A minibinder for the strand edge and long helix of an archaeal trigger factor domain

The site posed two chemical problems at once: an exposed strand edge that needed backbone hydrogen bonds, and a long helix whose nonpolar patches lay among charged side chains. It belonged to a trigger factor ribosome-binding bacterial domain-containing protein from Candidatus Pacearchaeota archaeon. Nothing was tested at the bench; all structures and effects on binding were model predictions.

Target sequence: MKEKIKARFVFEILGRPPEFVTENLKEHVKKLEDVEGVTVLEKVIHEPKLLDKEKIYKKEGEKKSQIEESNTKELYTSFAEVEVEVTDLTLLFVISFRHLPCHVEIIKPDEFKLKNFDLSNILTELVSKLHKYDEVAKVLTLENQNLTQRLNSILQEKKIKVEEVKRD

Starting binder: QSDFNVGFFAGGGFARVEIDRETGDIVMFLDNRSAAREVVELADRVQEIIDDLDDDDDDEIREILLKLLAIDAALILLRSLRR

Co-folded model of the target and the binder:
Amino acid sequence: MKEKIKARFVFEILGRPPEFVTENLKEHVKKLEDVEGVTVLEKVIHEPKLLDKEKIYKKEGEKKSQIEESNTKELYTSFAEVEVEVTDLTLLFVISFRHLPCHVEIIKPDEFKLKNFDLSNILTELVSKLHKYDEVAKVLTLENQNLTQRLNSILQEKKIKVEEVKRD
Amino acid sequence: QSDFNVGFFAGGGFARVEIDRETGDIVMFLDNRSAAREVVELADRVQEIIDDLDDDDDDEIREILLKLLAIDAALILLRSLRR
């Protein structure tokens, strides 16, 4: 029988437009609420803000610029703060790897006692995830090459077909 | 449904990107501004190519381009995790 663990996550998001940012951040927090063994105690979803608040234009040889980066393709940032209770310490690691918080804080209990076996399992999972990053990158690189070759083949077939229609 | 999800999870959630195919709306769950700008630039370039395609013909080319966008975005994000 284990004490429940109180923890706090921060999730950061970047994107555009600000409404899409907020909608997706809310959805992300909602998915966390659906995880078995997780109870959300409190959540705060902040309003999006421009990532680069200001850029001063210097026009060629004139005076200042009145410009603000106002629009096109501008990125917004937001974050959510979520306080949870979880049933097991290992679930905090699972959440961290799956939901990608930028900050994790364990609030209670103040201290943990861990058996060597449990700590070894957590470390093994971490090492396994790190090794998998390289494997996934290799797989994605090969898939990129395959898709690029297929695209080039399609484009070349279209070029040949256009030349063959040209007759009579 | 314009809500086609281009999000990427490989082996347990290394990175997540959501792109709305019709509007170009995009979000990324990360705190690396440089990587996020690279992904947005890539998405914009891919969209320009798609917009230049003939209307009538190429769902297959469009699909391949969108898959390449997802893959290249994921690679950018994975490299940002390695510093």
């Amino acid at each position: 029988m284990k004490e429940k663990i109180k923890a706090r996550f921060v999730f950061e998001i970047l994107g555009r437009p600000p409404e899409f940012v907020t909608e997706n951040l809310k959805e992300h927090v909602k998915k966390l609420e659906d995880v078995e063994g997780v109870t959300v105690l409190e959540k705060v979803i902040h309003e999006p803000k421009l990532l680069d608040k200001e850029k001063i234009y210097k026009k060629e040889g004139e005076k200042k610029s009145q410009i603000e980066e106002s629009n096109t393709k501008e990125l917004y940032t937001s974050f959510a703060e979520v306080e949870v209770e979880v049933t097991d310490l290992t679930l905090l690691f699972v959440i961290s790897f799956r939901h990608l918080p930028c900050h994790v804080e364990i609030i209670k209990p103040d201290e943990f006692k861990l058996k060597n076996f449990d700590l070894s399992n957590i470390l093994t999972e971490l090492v396994s995830k790190l090794h998998k990053y390289d494997e996934v990158a290799k797989v994605l690189t090969l898939e990129n090459q395959n898709l690029t070759q297929r695209l080039n083949s399609i484009l070349q077939e279209k070029k040949i077909k256009v030349e063959e229609v040209k007759r009579d | 449904q314009s809500d086609f999800n281009v999000g990427f999870f490989a082996g347990g959630g290394f990175a997540r990107v959501e792109i709305d195919r019709e509007t170009g709306d995009i979000v990324m769950f990360l705190d690396n501004r440089s990587a996020a700008r690279e992904v947005v630039e890539l998405a914009d370039r891919v969209q320009e190519i798609i917009d230049d395609l003939d209307d009538d013909d190429d769902d297959e080319i469009r699909e391949i381009l969108l898959k390449l966008l997802a893959i290249d975005a994921a690679l950018i994000l994975l490299r940002s995790l390695r510093r």

The 83-residue binder paired its second strand with target L14 and R16, and laid its second helix along the target from Y133 to K158. Below, residues belong to the binder unless assigned to the target.

The first design combined R37Y, I64P and L81G, and predicted affinity was lower than at the start. In the first helix, Y37 gained contact with target L51, K53 and L75. In the second, P64 gave up isoleucine's hold on target L147, R150 and L151, and G81 lost target Y133. Proline and glycine also tend to destabilize helices, which may have added to the cost.

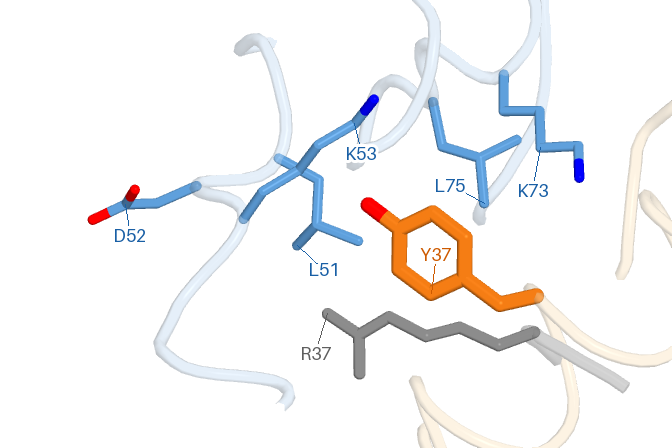
R37Y with target L51, K53 and L75, showing the old side chain in gray, the new in orange and target residues in blue. Each close-up shows one of several predicted models, with close polar atoms joined by dashes; some don't hold up in repeat predictions, and the text doesn't count them.

V27L, M28F and R33L together were disfavored by the calculation. On the pairing strand, L27 lost target F20 and V21, while F28 touched target L14 without methionine's backbone hydrogen bond. In the first helix, L33 only grazed target L51. The binder moved, suggesting that the enlarged strand fitted poorly.

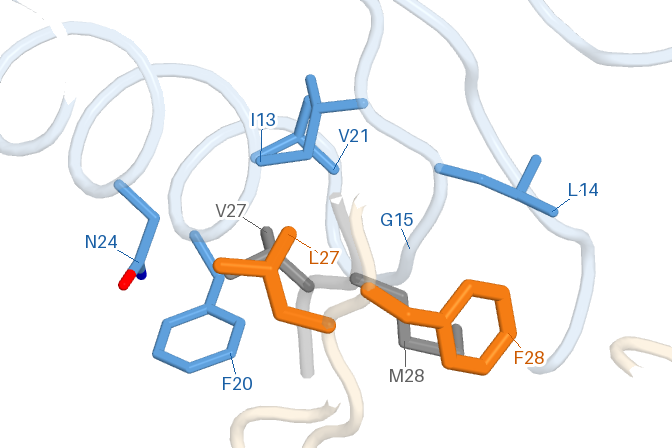
V27L and M28F with target I13, L14, F20 and V21.

A10E alone gave a predicted gain and became the running best. Neither residue at this loop position made lasting contact with the target. Elsewhere, F29 reached target L25, D31 target E12, and L78 target Y133, so any benefit was probably indirect.

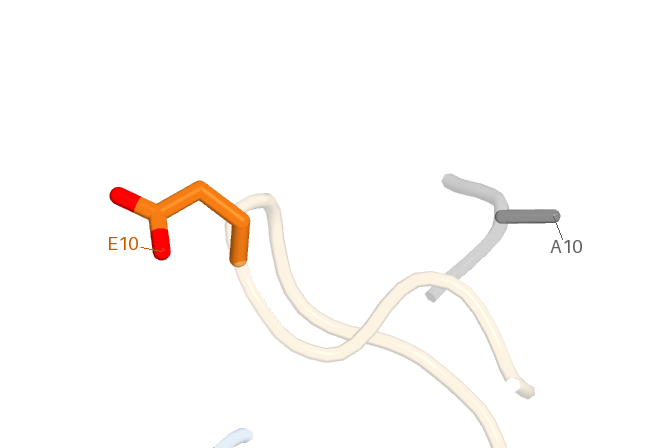
A10E, with the old binder overlaid on the new pose and no target residue near enough to draw.

With R16S, F29K and R82N, predicted affinity was lower. S16, on the first strand, lost the hydrogen bond to target H28. K29 formed one, but surrendered phenylalanine's packing against target I13, N24 and L25, a largely nonpolar pocket ill suited to a charge. Neutral N82 could not maintain the second helix's salt bridge to target D134.

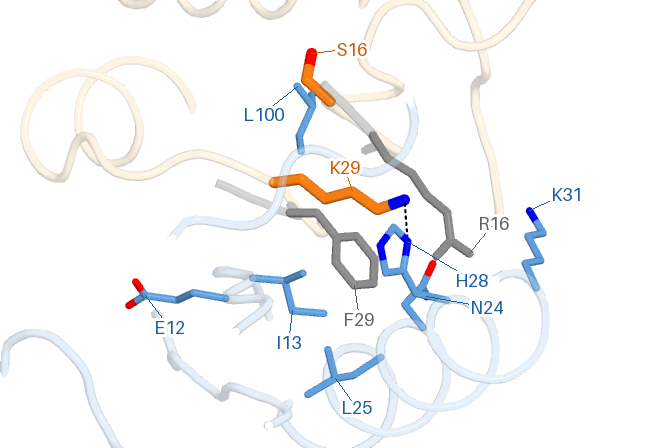
F29K and R16S with target I13, L25, H28 and K31.

G24M, V27F and I61S brought a predicted loss. M24 lacked glycine's backbone hydrogen bond to target R16. F27 no longer met target V21, and nearby F29 lost target N24 and L25, perhaps through crowding. Small, polar S61 scarcely reached target L151 and I154, which isoleucine had covered.

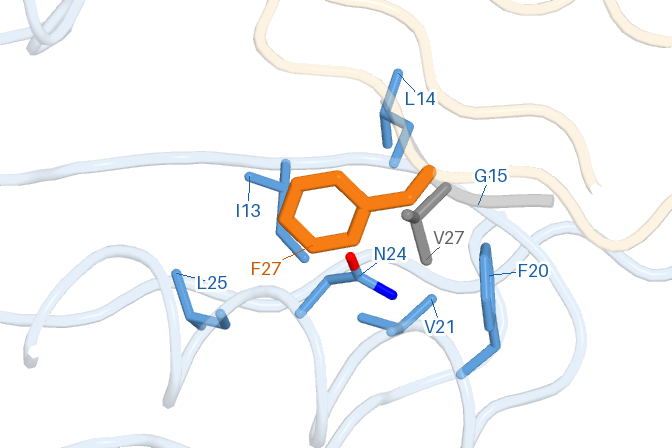
V27F with target I13, F20, V21 and N24.

The combination of L30V, D44E and D72E was computed to be unfavorable. In the first helix, the longer E44 kept a salt bridge to target R16 and added contacts with target T72 and K73. However, V30, just past the pairing strand, lost its backbone bond to target E12, and E72 lost the hydrogen bond to target N144.

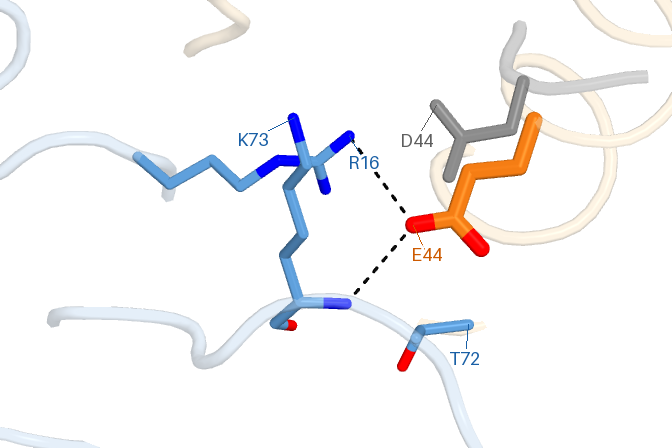
D44E with target R16, T72 and K73.

A43I, D72E and L78I were favored by the calculation, and all three entered the running best. I43 reached from the first helix to target L75, a nonpolar contact that alanine had not made. E72 this time preserved the bond to target N144, while I78 retained target Y133 but released A137. The added packing was a plausible cause, though no edit was isolated.

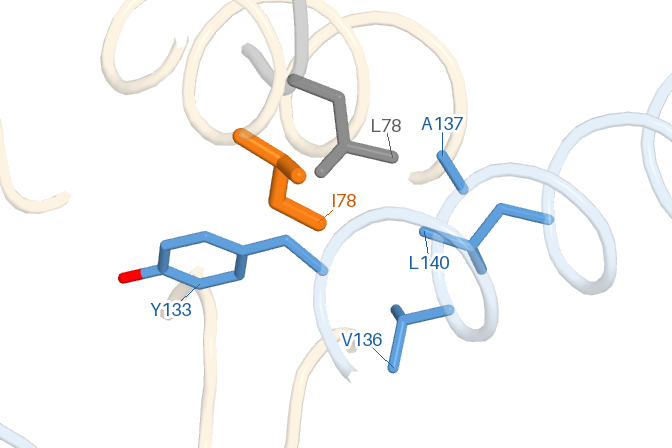
L78I with target Y133, V136, A137 and L140.

R37N, Q47K and L81A produced a large predicted loss. The shorter N37 kept target I56 but lost K59, and A81 still met target Y133. In the first helix, Q47 had hydrogen-bonded to target R16, whereas K47 hardly touched it. Replacing a neutral partner with a like charge may have contributed.

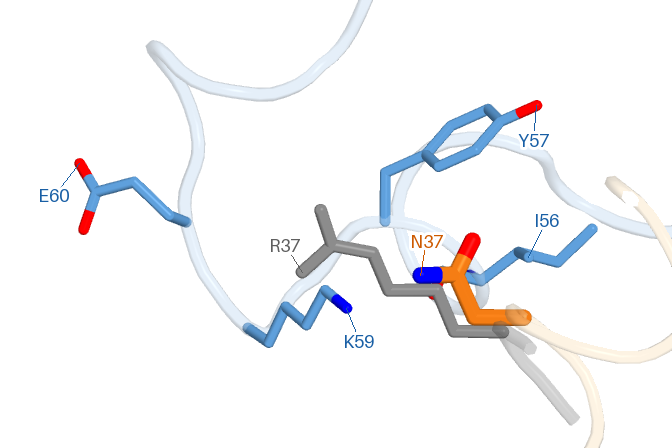
R37N with target I56, Y57 and K59.

D25L, I49R and L75I were computed to be unfavorable. The binder settled differently: L25 left target P17 and F20 and took over the backbone bond to target R16 from I26, suggesting a slipped strand pairing. R49 only brushed target L151 and L155, and I75 kept target L140 but lost A137.

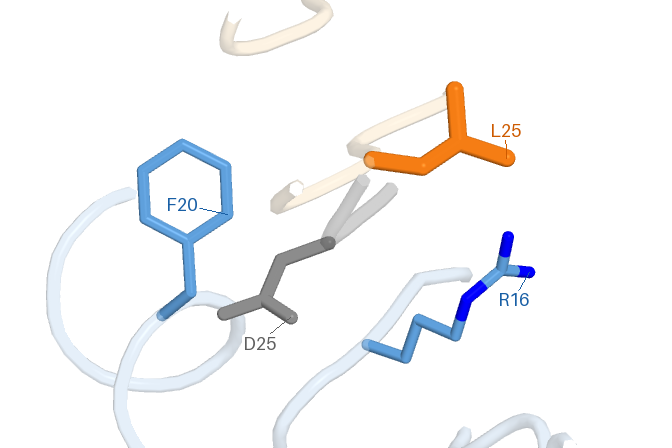
D25L with target R16 and F20, the old binder overlaid on the new pose.

For I26V, V27A and M28V, predicted affinity was higher, and this design became the running best. Valine, well suited to strands, preserved the backbone bonds to target R16 and L14. A27 still touched target I13, F20 and N24, while E18 and D20 on the adjacent strand gained target F20. Smaller side chains may have let the sheet sit closer, consistent with the predicted losses in designs bearing L27 or F27.

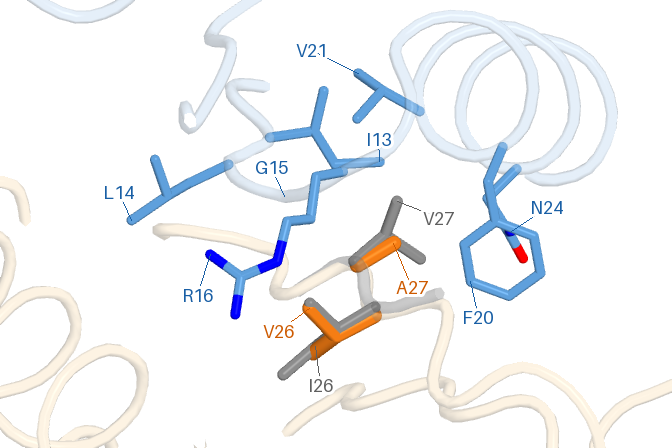
V27A and I26V with target I13, R16, F20 and N24.

F29M, D31T and Q47L left predicted affinity about the same, and were not kept. Flexible M29 retained target I13 and H28, exchanging N24 and L25 for F11. T31 met target L100 as aspartate had. L47 lay against target R16 without a hydrogen bond, so that bond appeared dispensable here.

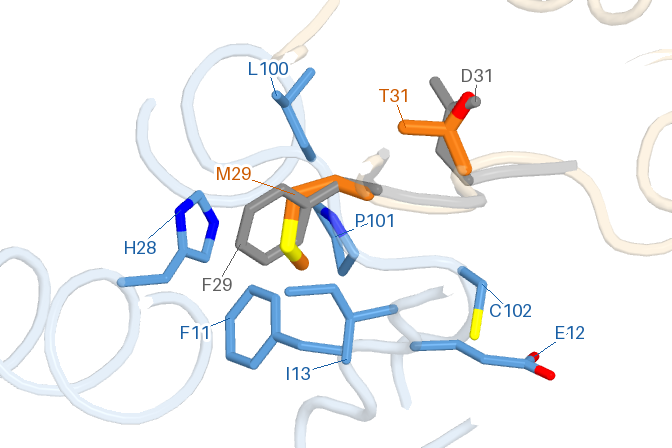
F29M and D31T with target F11, I13, H28 and L100.

F9Y was computed to be roughly neutral, and the running best stood. The loop phenylalanine had only skimmed target L140, and tyrosine found no regular partner for its ring or hydroxyl.

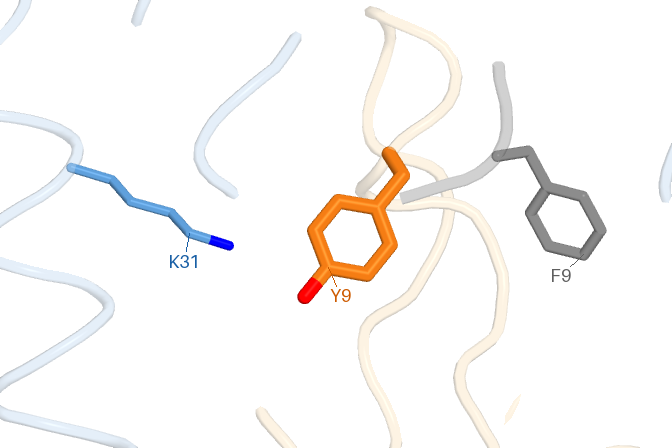
F9Y with target K31, the old binder overlaid on the new pose.

The calculation disfavored G13E, A15L and L30V. Loop residues E13 and L15 both engaged target K31, by a salt bridge and by packing, respectively. Yet the backbone bond from position 13 to target K129 vanished, and F14 lost target K129, K132 and V136. V30 kept leucine's contacts this time, pointing to the rearranged loop as the likelier cost.

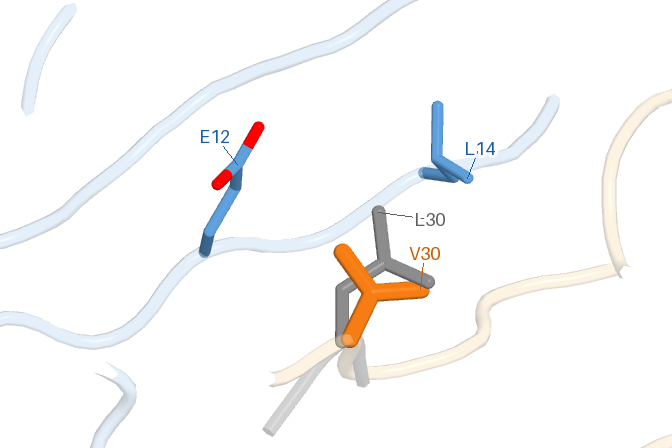
L30V with target E12 and L14.

With V6R, G13E and F29M, predicted affinity was much lower. Charged R6 abandoned the loop's nonpolar contact with target L140. E13 kept the backbone bond to target K129, although F14 lost that residue, and M29 held only target I13 and H28. Since F29M had appeared in a neutral design, the loop edits were the stronger suspects.

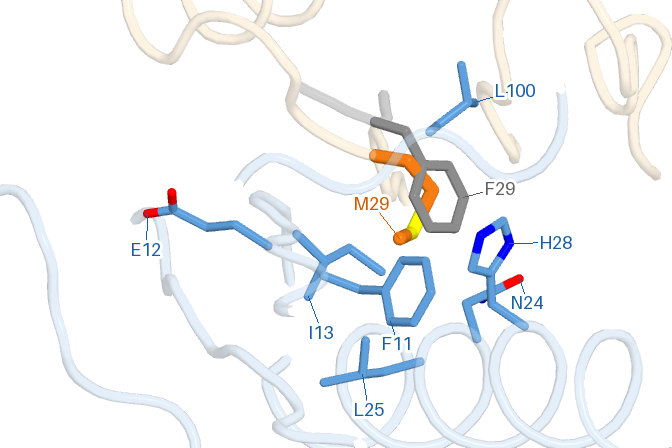
F29M with target I13, N24, L25 and H28.

E18Y, D25V and E72H were strongly disfavored by the calculation. On the strands, Y18 retained target F20 and N24, and V25 retained target P17 and F20; H72 even added a hydrogen bond to target N144. Elsewhere, F14 lost target K129 and K132, and binder R16 lost a salt bridge to target E27. The contacts at the edited positions did not explain so large a drop.

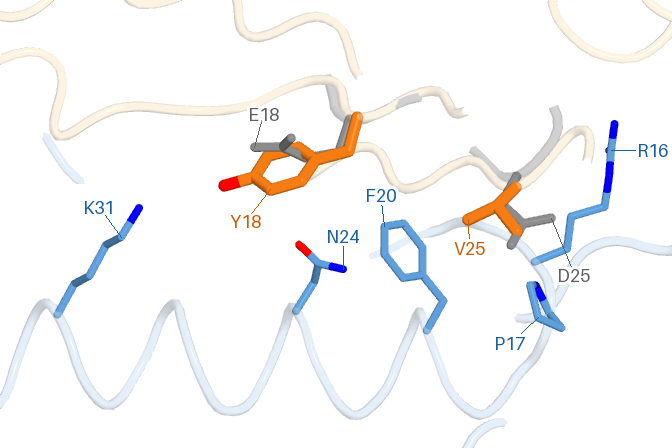
D25V and E18Y with target P17, F20 and N24.

The best design overall was the tenth, carrying A10E, I26V, V27A, M28V, A43I, D72E and L78I. Its interface was modelled with confidence, and its predicted affinity was much higher than at the start.

Final binder: QSDFNVGFFEGGGFARVEIDRETGDVAVFLDNRSAAREVVELIDRVQEIIDDLDDDDDDEIREILLKLLAIEAALILIRSLRR

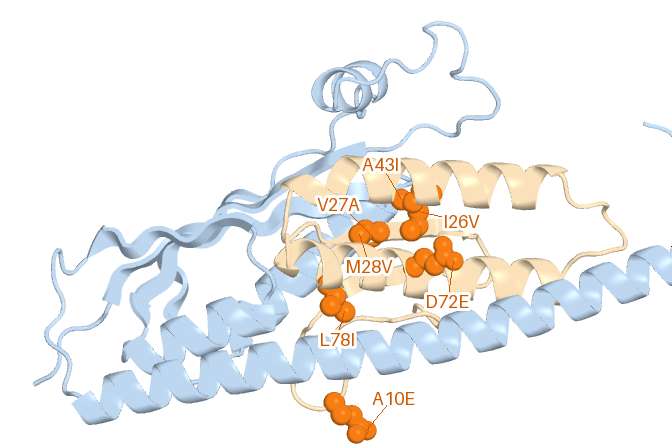
The final complex, with the target pale blue, the binder pale orange and side chains that differ from the start as orange spheres.

At the target's strand edge, the predictions favored compact V26, A27 and V28, with backbone bonds from positions 26, 28 and 30 to target R16, L14 and E12. Position 29 suited a sizeable nonpolar side chain against target I13 and H28, and I43 supplied a nonpolar partner for target L75. Along the target's long helix, they favored hydrophobic cover from V6, F14, I61, I64, L68, I71, L75, I78 and L81, bordered by salt bridges from E60 to target R150 and R82 to target D134.

The calculation disfavored designs with bulk at position 27, positive charge at 6, 29 or 47, glutamate replacing G13, nonpolar replacements for D25, or proline, glycine or serine on the second helix's contact face. These edits all came in groups, so each warning remained an inference. Across the site, new contacts often failed to yield a predicted gain when existing backbone bonds or nonpolar packing were lost with them.